Scientist: The site on this CUB domain-containing protein from Rotaria combines a strand edge, whose backbone needs hydrogen-bond partners, with nonpolar side chains bordered by charged loops. How can a 74-residue minibinder cover the greasy part while satisfying the polar groups around it?

The target sequence is: MCGDDPFILNGDNRPGISFYLTSNSKYKANLNCTVKFRTAQPSQRLIVTIERMNILDCPGDLLKIYDGKKIVNANLERQCGSSASFTFTSSTTQVTMIFTSNTERESSGFKIAIALHFPSMIL

The starting binder is: EKEIDLTKKEAEKIIKKAKKVEKIKFKNGDILYITDNGYVIVFDGKVRYAAFHSDSKEEVKEIANQFKKKFEKQ

In silico complex, binder last:
């Protein structure tokens, strides 16, 4: 599942298209997992919600989220631990999530919803 | 474990509600479920769960093919 190949989300102007990425597994030490999401059309965007995050080995294990090349969750409190949920709409057609671990121990769960956002083209 | 198990339980509930389920096992231990109620659900050998939902069977098949390609490259 990890890799540089993006998941292409292609919805025909349908609300309710959702991709969920969750974790409730132990992670290997020095894991570096990249997951990418891209819209099929250049006019589309992604709405991303971190619904739950509880990354116990903080700051040894980190979840970083990028809108194109720009980091969205620069603050450490949004990269690990038991932070408040947050949501954003991408300004680009691609969102990248990178999970890294530095120790072999039980990593906690997170739940992220990714969906196509169909904004008005007049925005 | 409890919140993590709820996420797994949510996936299992979706699979149980489906009338038809295609199950694909990969050599690396990952399992892909494709359901007739619009879901693509993957168990990533590390007890990681990912799900996609659409009312369009065409989109469900497209995403399922993207998962298949990723696992075949592993």
């Amino acid at each position: 599942m990890c890799g540089d190949d993006p998941f292409i989300l292609n919805g025909d102007n349908r609300p309710g298209i959702s991709f969920y990425l969750t974790s409730n597994s132990k992670y290997k030490a020095n894991l570096n997992c990249t997951v990418k999401f891209r819209t099929a059309q250049p006019s589309q965007r992604l709405i991303v919600t971190i619904e739950r995050m509880n990354i116990l080995d903080c700051p040894g294990d980190l979840l970083k989220i990028y809108d194109g090349k720009k980091i969205v969750n620069a603050n450490l409190e949004r990269q690990c631990g038991s932070s408040a949920s947050f949501t954003f709409t991408s300004s680009t057609t691609q969102v990248t999530m990178i999970f890294t671990s530095n120790t072999e121990r039980e990593s906690s769960g997170f739940k992220i919803a990714i969906a196509l956002h169909f904004p008005s083209m007049i925005l | 474990e409890k919140e993590i198990d709820l996420t797994k339980k949510e996936a299992e509930k979706i699979i149980k509600k489906a009338k038809k389920v295609e199950k694909i096992k990969f050599k690396n231990g990952d399992i892909l479920y494709i359901t007739d109620n619009g879901y693509v659900i993957v168990f990533d050998g590390k007890v990681r769960y990912a799900a996609f939902h659409s009312d369009s069977k065409e989109e469900v098949k497209e995403i399922a093919n993207q998962f298949k390609k990723k696992f075949e490259k592993q």

Colleague: All structures and binding effects discussed here are predictions, not experimental findings. At the start, the binder's fourth strand pairs with the target's edge, with binder Y49, A51 and H53 making backbone hydrogen bonds to target T22, Y20 and S18. The binder's second helix lies across target M1, F7 and I8.

Scientist: What does R48P do in that fourth strand?

Colleague: The calculation favors it. The arginine rests against target S23 and Y27, whereas proline only grazes T22 and N24. However, binder V47 gains packing against target N24, and binder Y49 against target M1. Proline restricts the backbone, which may help position its neighbors. This design becomes the current lead.

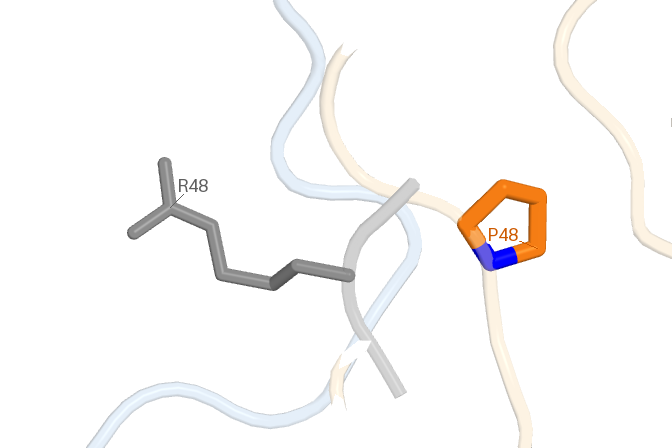
R48P is shown with the old side chain in gray and the new in orange; target residues, blue in other close-ups, are too distant to appear. In every panel, a dashed line is a polar contact in that particular model; a bond that most other predictions lack is treated as absent in the text.

Scientist: And Y49Q+I63V, in the strand and the second helix?

Colleague: That pair is disfavored, so the lead stands. Glutamine keeps the backbone bond to target T22 but loses the ring's contact with M1. Valine meets target F7, where isoleucine only skims I8, L9 and F19. Binder I4 and L6 also come away from target Y20 and T22. Lost packing may outweigh the gain, though neither substitution is isolated.

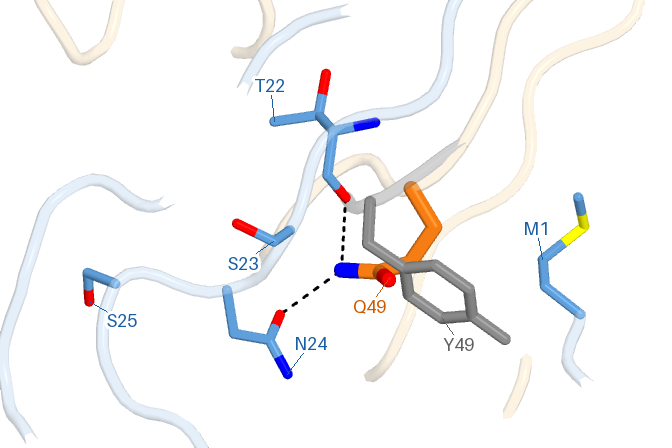
Y49Q is shown with target M1, T22, S23, N24 and S25.

Scientist: How does E62H fare on the helix?

Colleague: The calculation is essentially indifferent. The glutamate has no persistent partner, and histidine adds a hydrogen bond to the backbone of target I8. An exposed bond may gain little over bonding to water. The lead keeps E62.

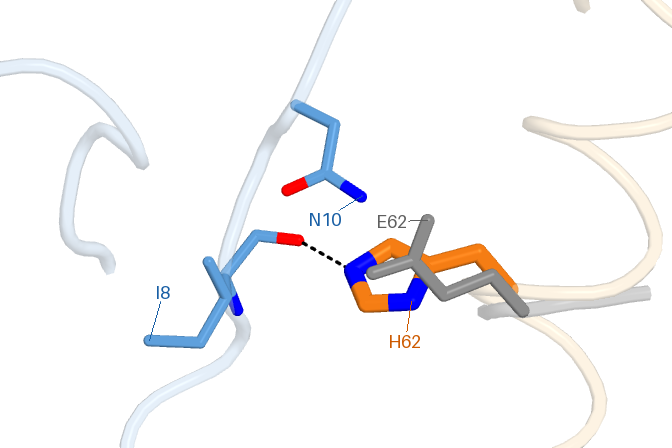
E62H is shown with target I8 and N10.

Scientist: What about S54V+K70Y?

Colleague: It is strongly disfavored and is dropped. Binder S54, on the strand, lightly brushes target G16 and I17. Binder K70, on the helix, lies against target M1 and F7 and hydrogen-bonds to the backbone of target D5. The variant cannot be placed reliably, so its contacts are unknown. Tyrosine may be a poor replacement for lysine's flexible chain and charged tip, but valine could contribute too.

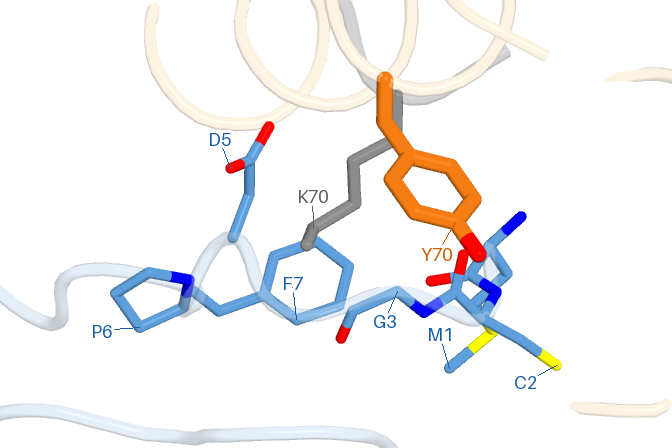
K70Y is overlaid on the earlier pose, near target M1, D5 and F7.

Scientist: Suppose the helix takes E62Q+F67Q.

Colleague: The calculation heavily disfavors that, leaving the lead unchanged. Binder E62 has no stable contact to lose, but F67 sits against target F7 and F19. No dependable arrangement emerges for the variant. A polar amide facing those rings is the likelier problem, although the pair does not prove it.

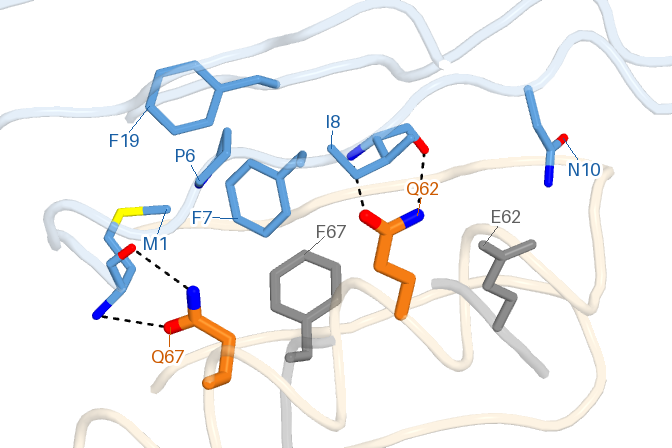
E62Q+F67Q is shown with target M1, F7, I8, N10 and F19.

Scientist: What happens with D5N, in the binder's opening loop?

Colleague: It is disfavored by a wide margin, so the aspartate stays. In the lead it only just reaches target K111, and with asparagine the binder's position is uncertain. The negative charge may matter, but so faint a contact does not explain so large an effect.

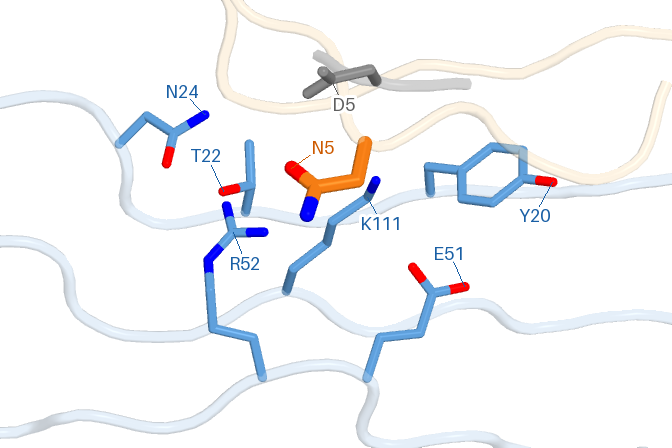
Binder D5N is overlaid on the earlier pose, near target Y20, E51, R52 and K111.

Scientist: And D44S+F71L?

Colleague: That comes out about level and is not kept. On the binder's third strand, serine loses the aspartate's hydrogen bond to target S25. On the helix, leucine grazes target M1 much as phenylalanine does. The binder shifts, and its I4 and L6 leave target Y20 and T22. The contacts do not show why these losses are tolerated.

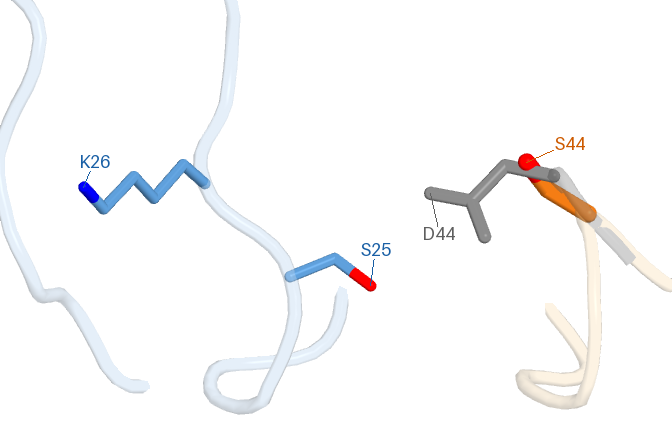
D44S is shown with target S25 and K26.

Scientist: Back in the opening loop, what does E3M+I4D give?

Colleague: A design favored by the calculation. Binder E3 sits near target E51, and methionine removes that pairing of like charges without finding a steady contact itself. Aspartate gives up the isoleucine's packing on target Y20 and its backbone bond to K111, which it now barely reaches. Relief of repulsion is a plausible reason, but the credit cannot be divided. Both join R48P in the current lead.

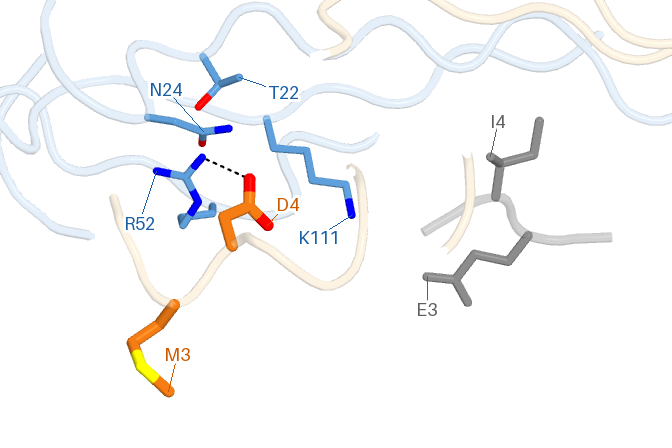
E3M+I4D is shown in the new pose with target T22, N24, R52 and K111.

Scientist: How about E59L+K70S, both on the helix?

Colleague: The calculation strongly disfavors it, and the lead holds. Binder E59 lies against target N10, a polar neighbor that may suit leucine poorly. Serine is probably too short to cover target F7 and reach the target D5 backbone as lysine does. The variant's placement is too uncertain to check either idea.

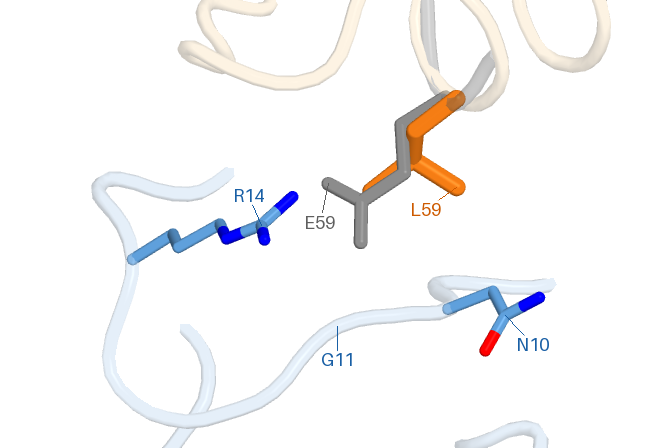
E59L is overlaid on the earlier pose, near target N10, G11 and R14.

Scientist: What of Q66F+K70V?

Colleague: This design is also heavily disfavored and set aside. Binder Q66 packs against target F7 and I8 while bonding to the I8 backbone, much as binder K70 combines packing with a bond to target D5. There is no trustworthy pose, but neither new side chain can donate a hydrogen bond, which may account for the result.

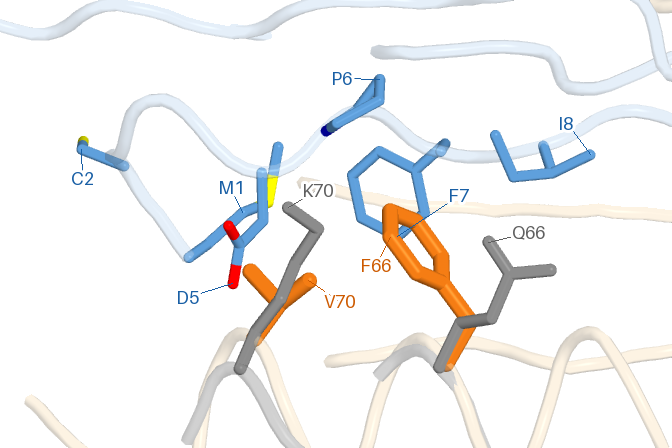
Q66F+K70V is overlaid on the earlier pose, near target M1, D5, F7 and I8.

Scientist: And K70L+Q74L, toward the binder's C terminus?

Colleague: Strongly disfavored, so neither is retained. The terminal Q74 has only a glancing contact with target M1, and the variant has no well-defined placement. Suspicion falls on binder position 70, where leucine offers hydrocarbon for target F7 but no amine for the target backbone.

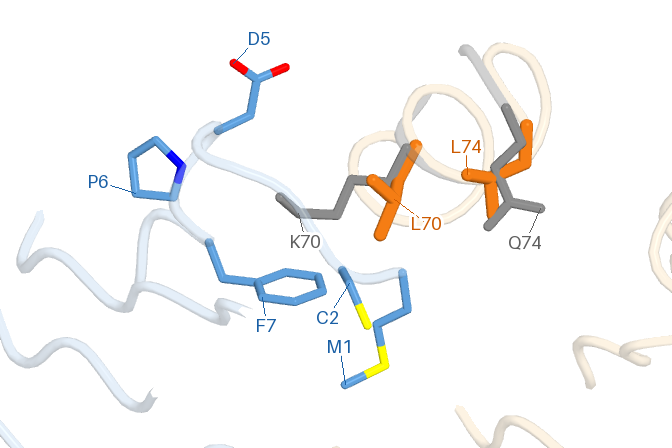
K70L+Q74L is overlaid on the earlier pose, near target M1, D5 and F7.

Scientist: What if the pair is Y49A+K70L?

Colleague: The calculation again disfavors it sharply, and the lead is unchanged. Alanine removes the binder ring that rests on target M1, in addition to the loss of lysine's amine. The new contacts cannot be read with confidence, and either substitution could be costly.

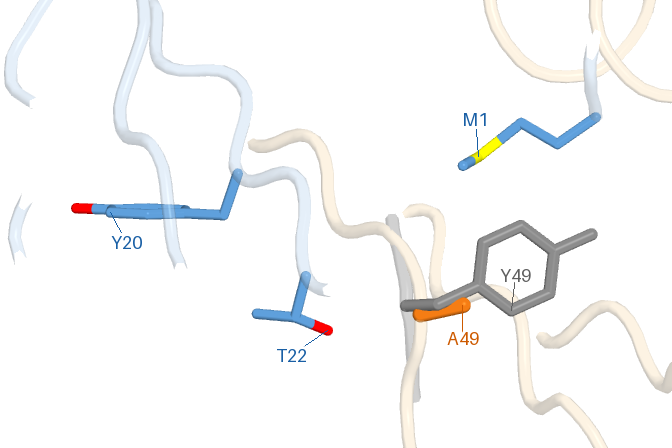
Y49A is shown with target M1, Y20 and T22.

Scientist: What does E1Q do at the binder's N terminus?

Colleague: It makes no appreciable difference. Neither side chain holds a target contact, although binder A51 gains packing against target Y20. This charge seems to matter little, and the lead keeps E1.

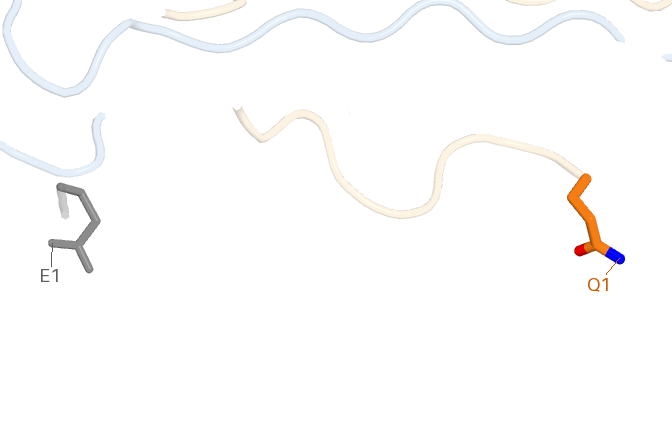
E1Q is shown in the new pose, with no target residue near enough to draw.

Scientist: How does Y49V+E59T compare?

Colleague: It is strongly disfavored and goes no further. Valine makes a backbone bond to target T22 but lacks tyrosine's packing on M1. Threonine leaves target N10 and only brushes I17, while binder F67 gains contact with target M1. The shorter, branched side chains may cover the surface less well.

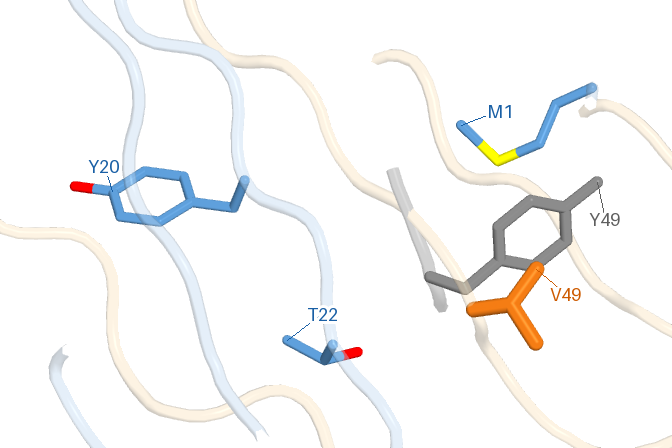
Y49V is shown with target M1, Y20 and T22.

Scientist: And A51V+F52I, within the pairing strand?

Colleague: The calculation disfavors it by a large margin, so both original residues stay. Yet valine forms a backbone bond to target Y20, and isoleucine touches target F19 as well as the I17 that phenylalanine meets. Binder M3 gains target G109 and F110, and binder P48 bonds to target T22, while binder A50 loses target M1. These contacts do not explain the outcome, though adjacent branched residues might crowd the interface.

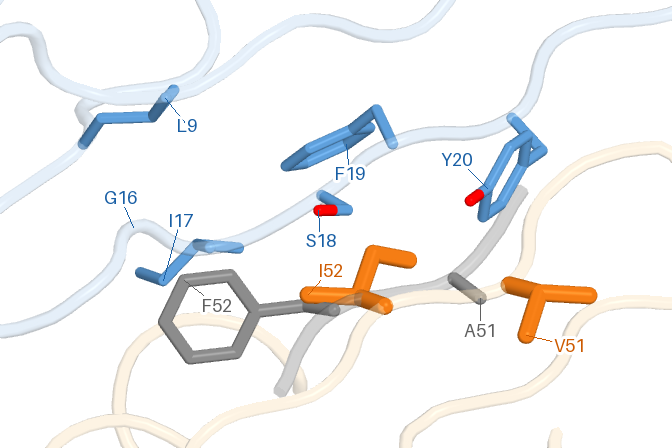
A51V+F52I is shown with target L9, I17, S18, F19 and Y20.

Scientist: What comes of E59L+I63V?

Colleague: It is heavily disfavored and not adopted. Leucine loses the contact with target N10, and valine loses isoleucine's light touch on target I8 and L9. The binder shifts, and its F71 leaves target M1. The helix may seat less well, though either substitution could be responsible.

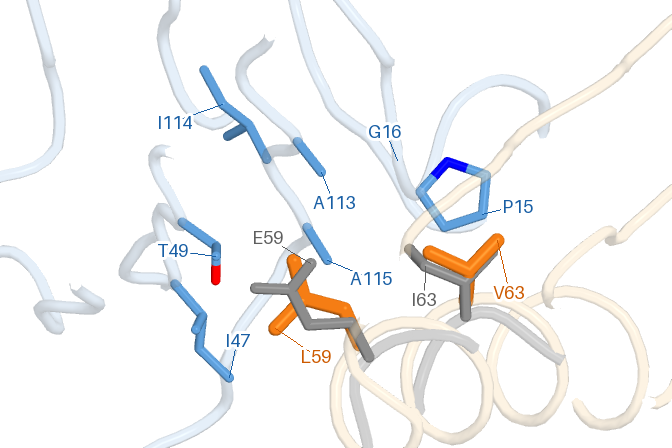
E59L+I63V is shown in the new pose with target P15, G16, I47, T49 and I114.

Scientist: What does K70V do alone?

Colleague: The calculation disfavors it, so lysine stays. Valine reaches target M1 but loses both the F7 packing and the bond to the target D5 backbone, and binder A50 comes off target M1. This isolates a cost at position 70. It is milder than in the pairs that replace K70, suggesting that the partner substitution or the particular replacement also matters.

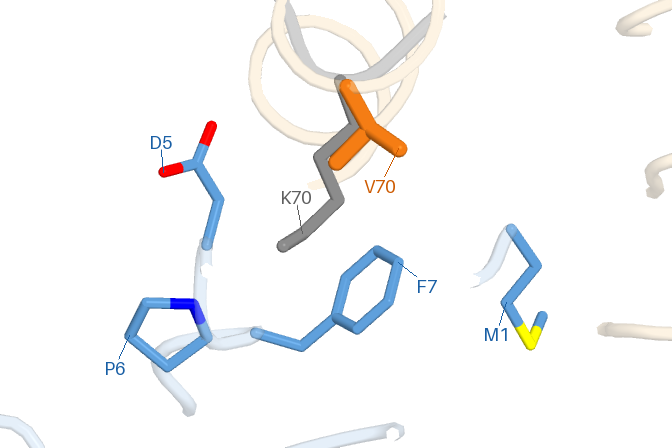
K70V is shown with target M1, D5, P6 and F7.

Scientist: And E59Q+F67L on the helix?

Colleague: That design is strongly favored and becomes the current lead. Glutamine packs against target I17 in place of N10, and leucine keeps target F7 while giving up F19. The binder shifts, bringing its M3 and L6 against target Y20, with a backbone hydrogen bond from M3. A neutral residue at 59 and a smaller nonpolar one at 67 may permit better seating, but their contributions cannot be separated.

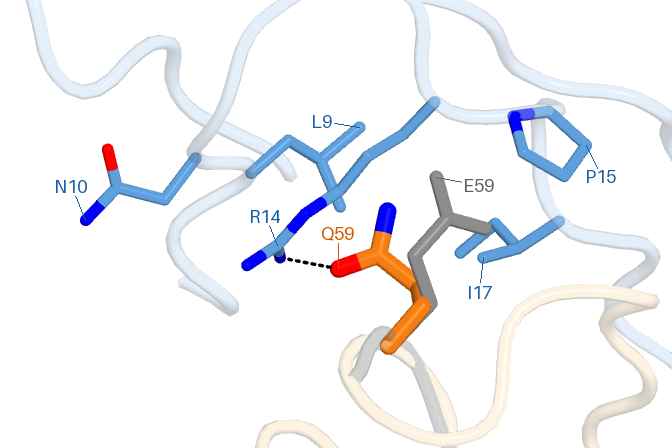
E59Q is shown in the new pose with target L9, N10, R14, P15 and I17.

Scientist: Which design ranks highest overall?

Colleague: That one, carrying E3M+I4D+R48P+E59Q+F67L. The calculation strongly favors it over the start and predicts its interface with confidence.

Its sequence is: EKMDDLTKKEAEKIIKKAKKVEKIKFKNGDILYITDNGYVIVFDGKVPYAAFHSDSKEQVKEIANQLKKKFEKQ

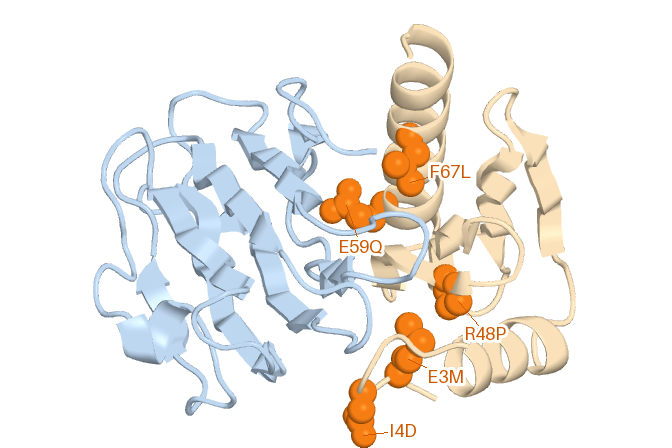
The whole complex is shown with the target in pale blue, the binder in pale orange and the side chains that differ from the start as orange spheres.

Scientist: So what does this target want from a binder?

Colleague: The predictions favor a paired strand, with binder Y49, A51 and H53 bonding to the backbone of target T22, Y20 and S18. Proline is preferred to arginine at binder position 48. The favored strand keeps a small residue at 51 and aromatics at 49 and 52, with Y49 on target M1 and F52 among target M1, F7, I17, F19 and F37.

On the helix, they favor nonpolar I63 and L67 against target F7, alongside long side chains with polar tips. Binder Q59 lies on target I17, while binder Q66 and K70 cover target F7 and bond to the backbone of target I8 and D5. In the opening loop, the favored design has uncharged M3 on target Y20, and binder D4 and D5 form salt bridges with target R52.

The calculation argues directly against replacing binder D5 with asparagine or K70 with valine. From paired substitutions only, it also cautions against losing the ring at 49, branching at 51 and 52, leucine or threonine at 59, valine at 63, phenylalanine at 66 and glutamine at 67.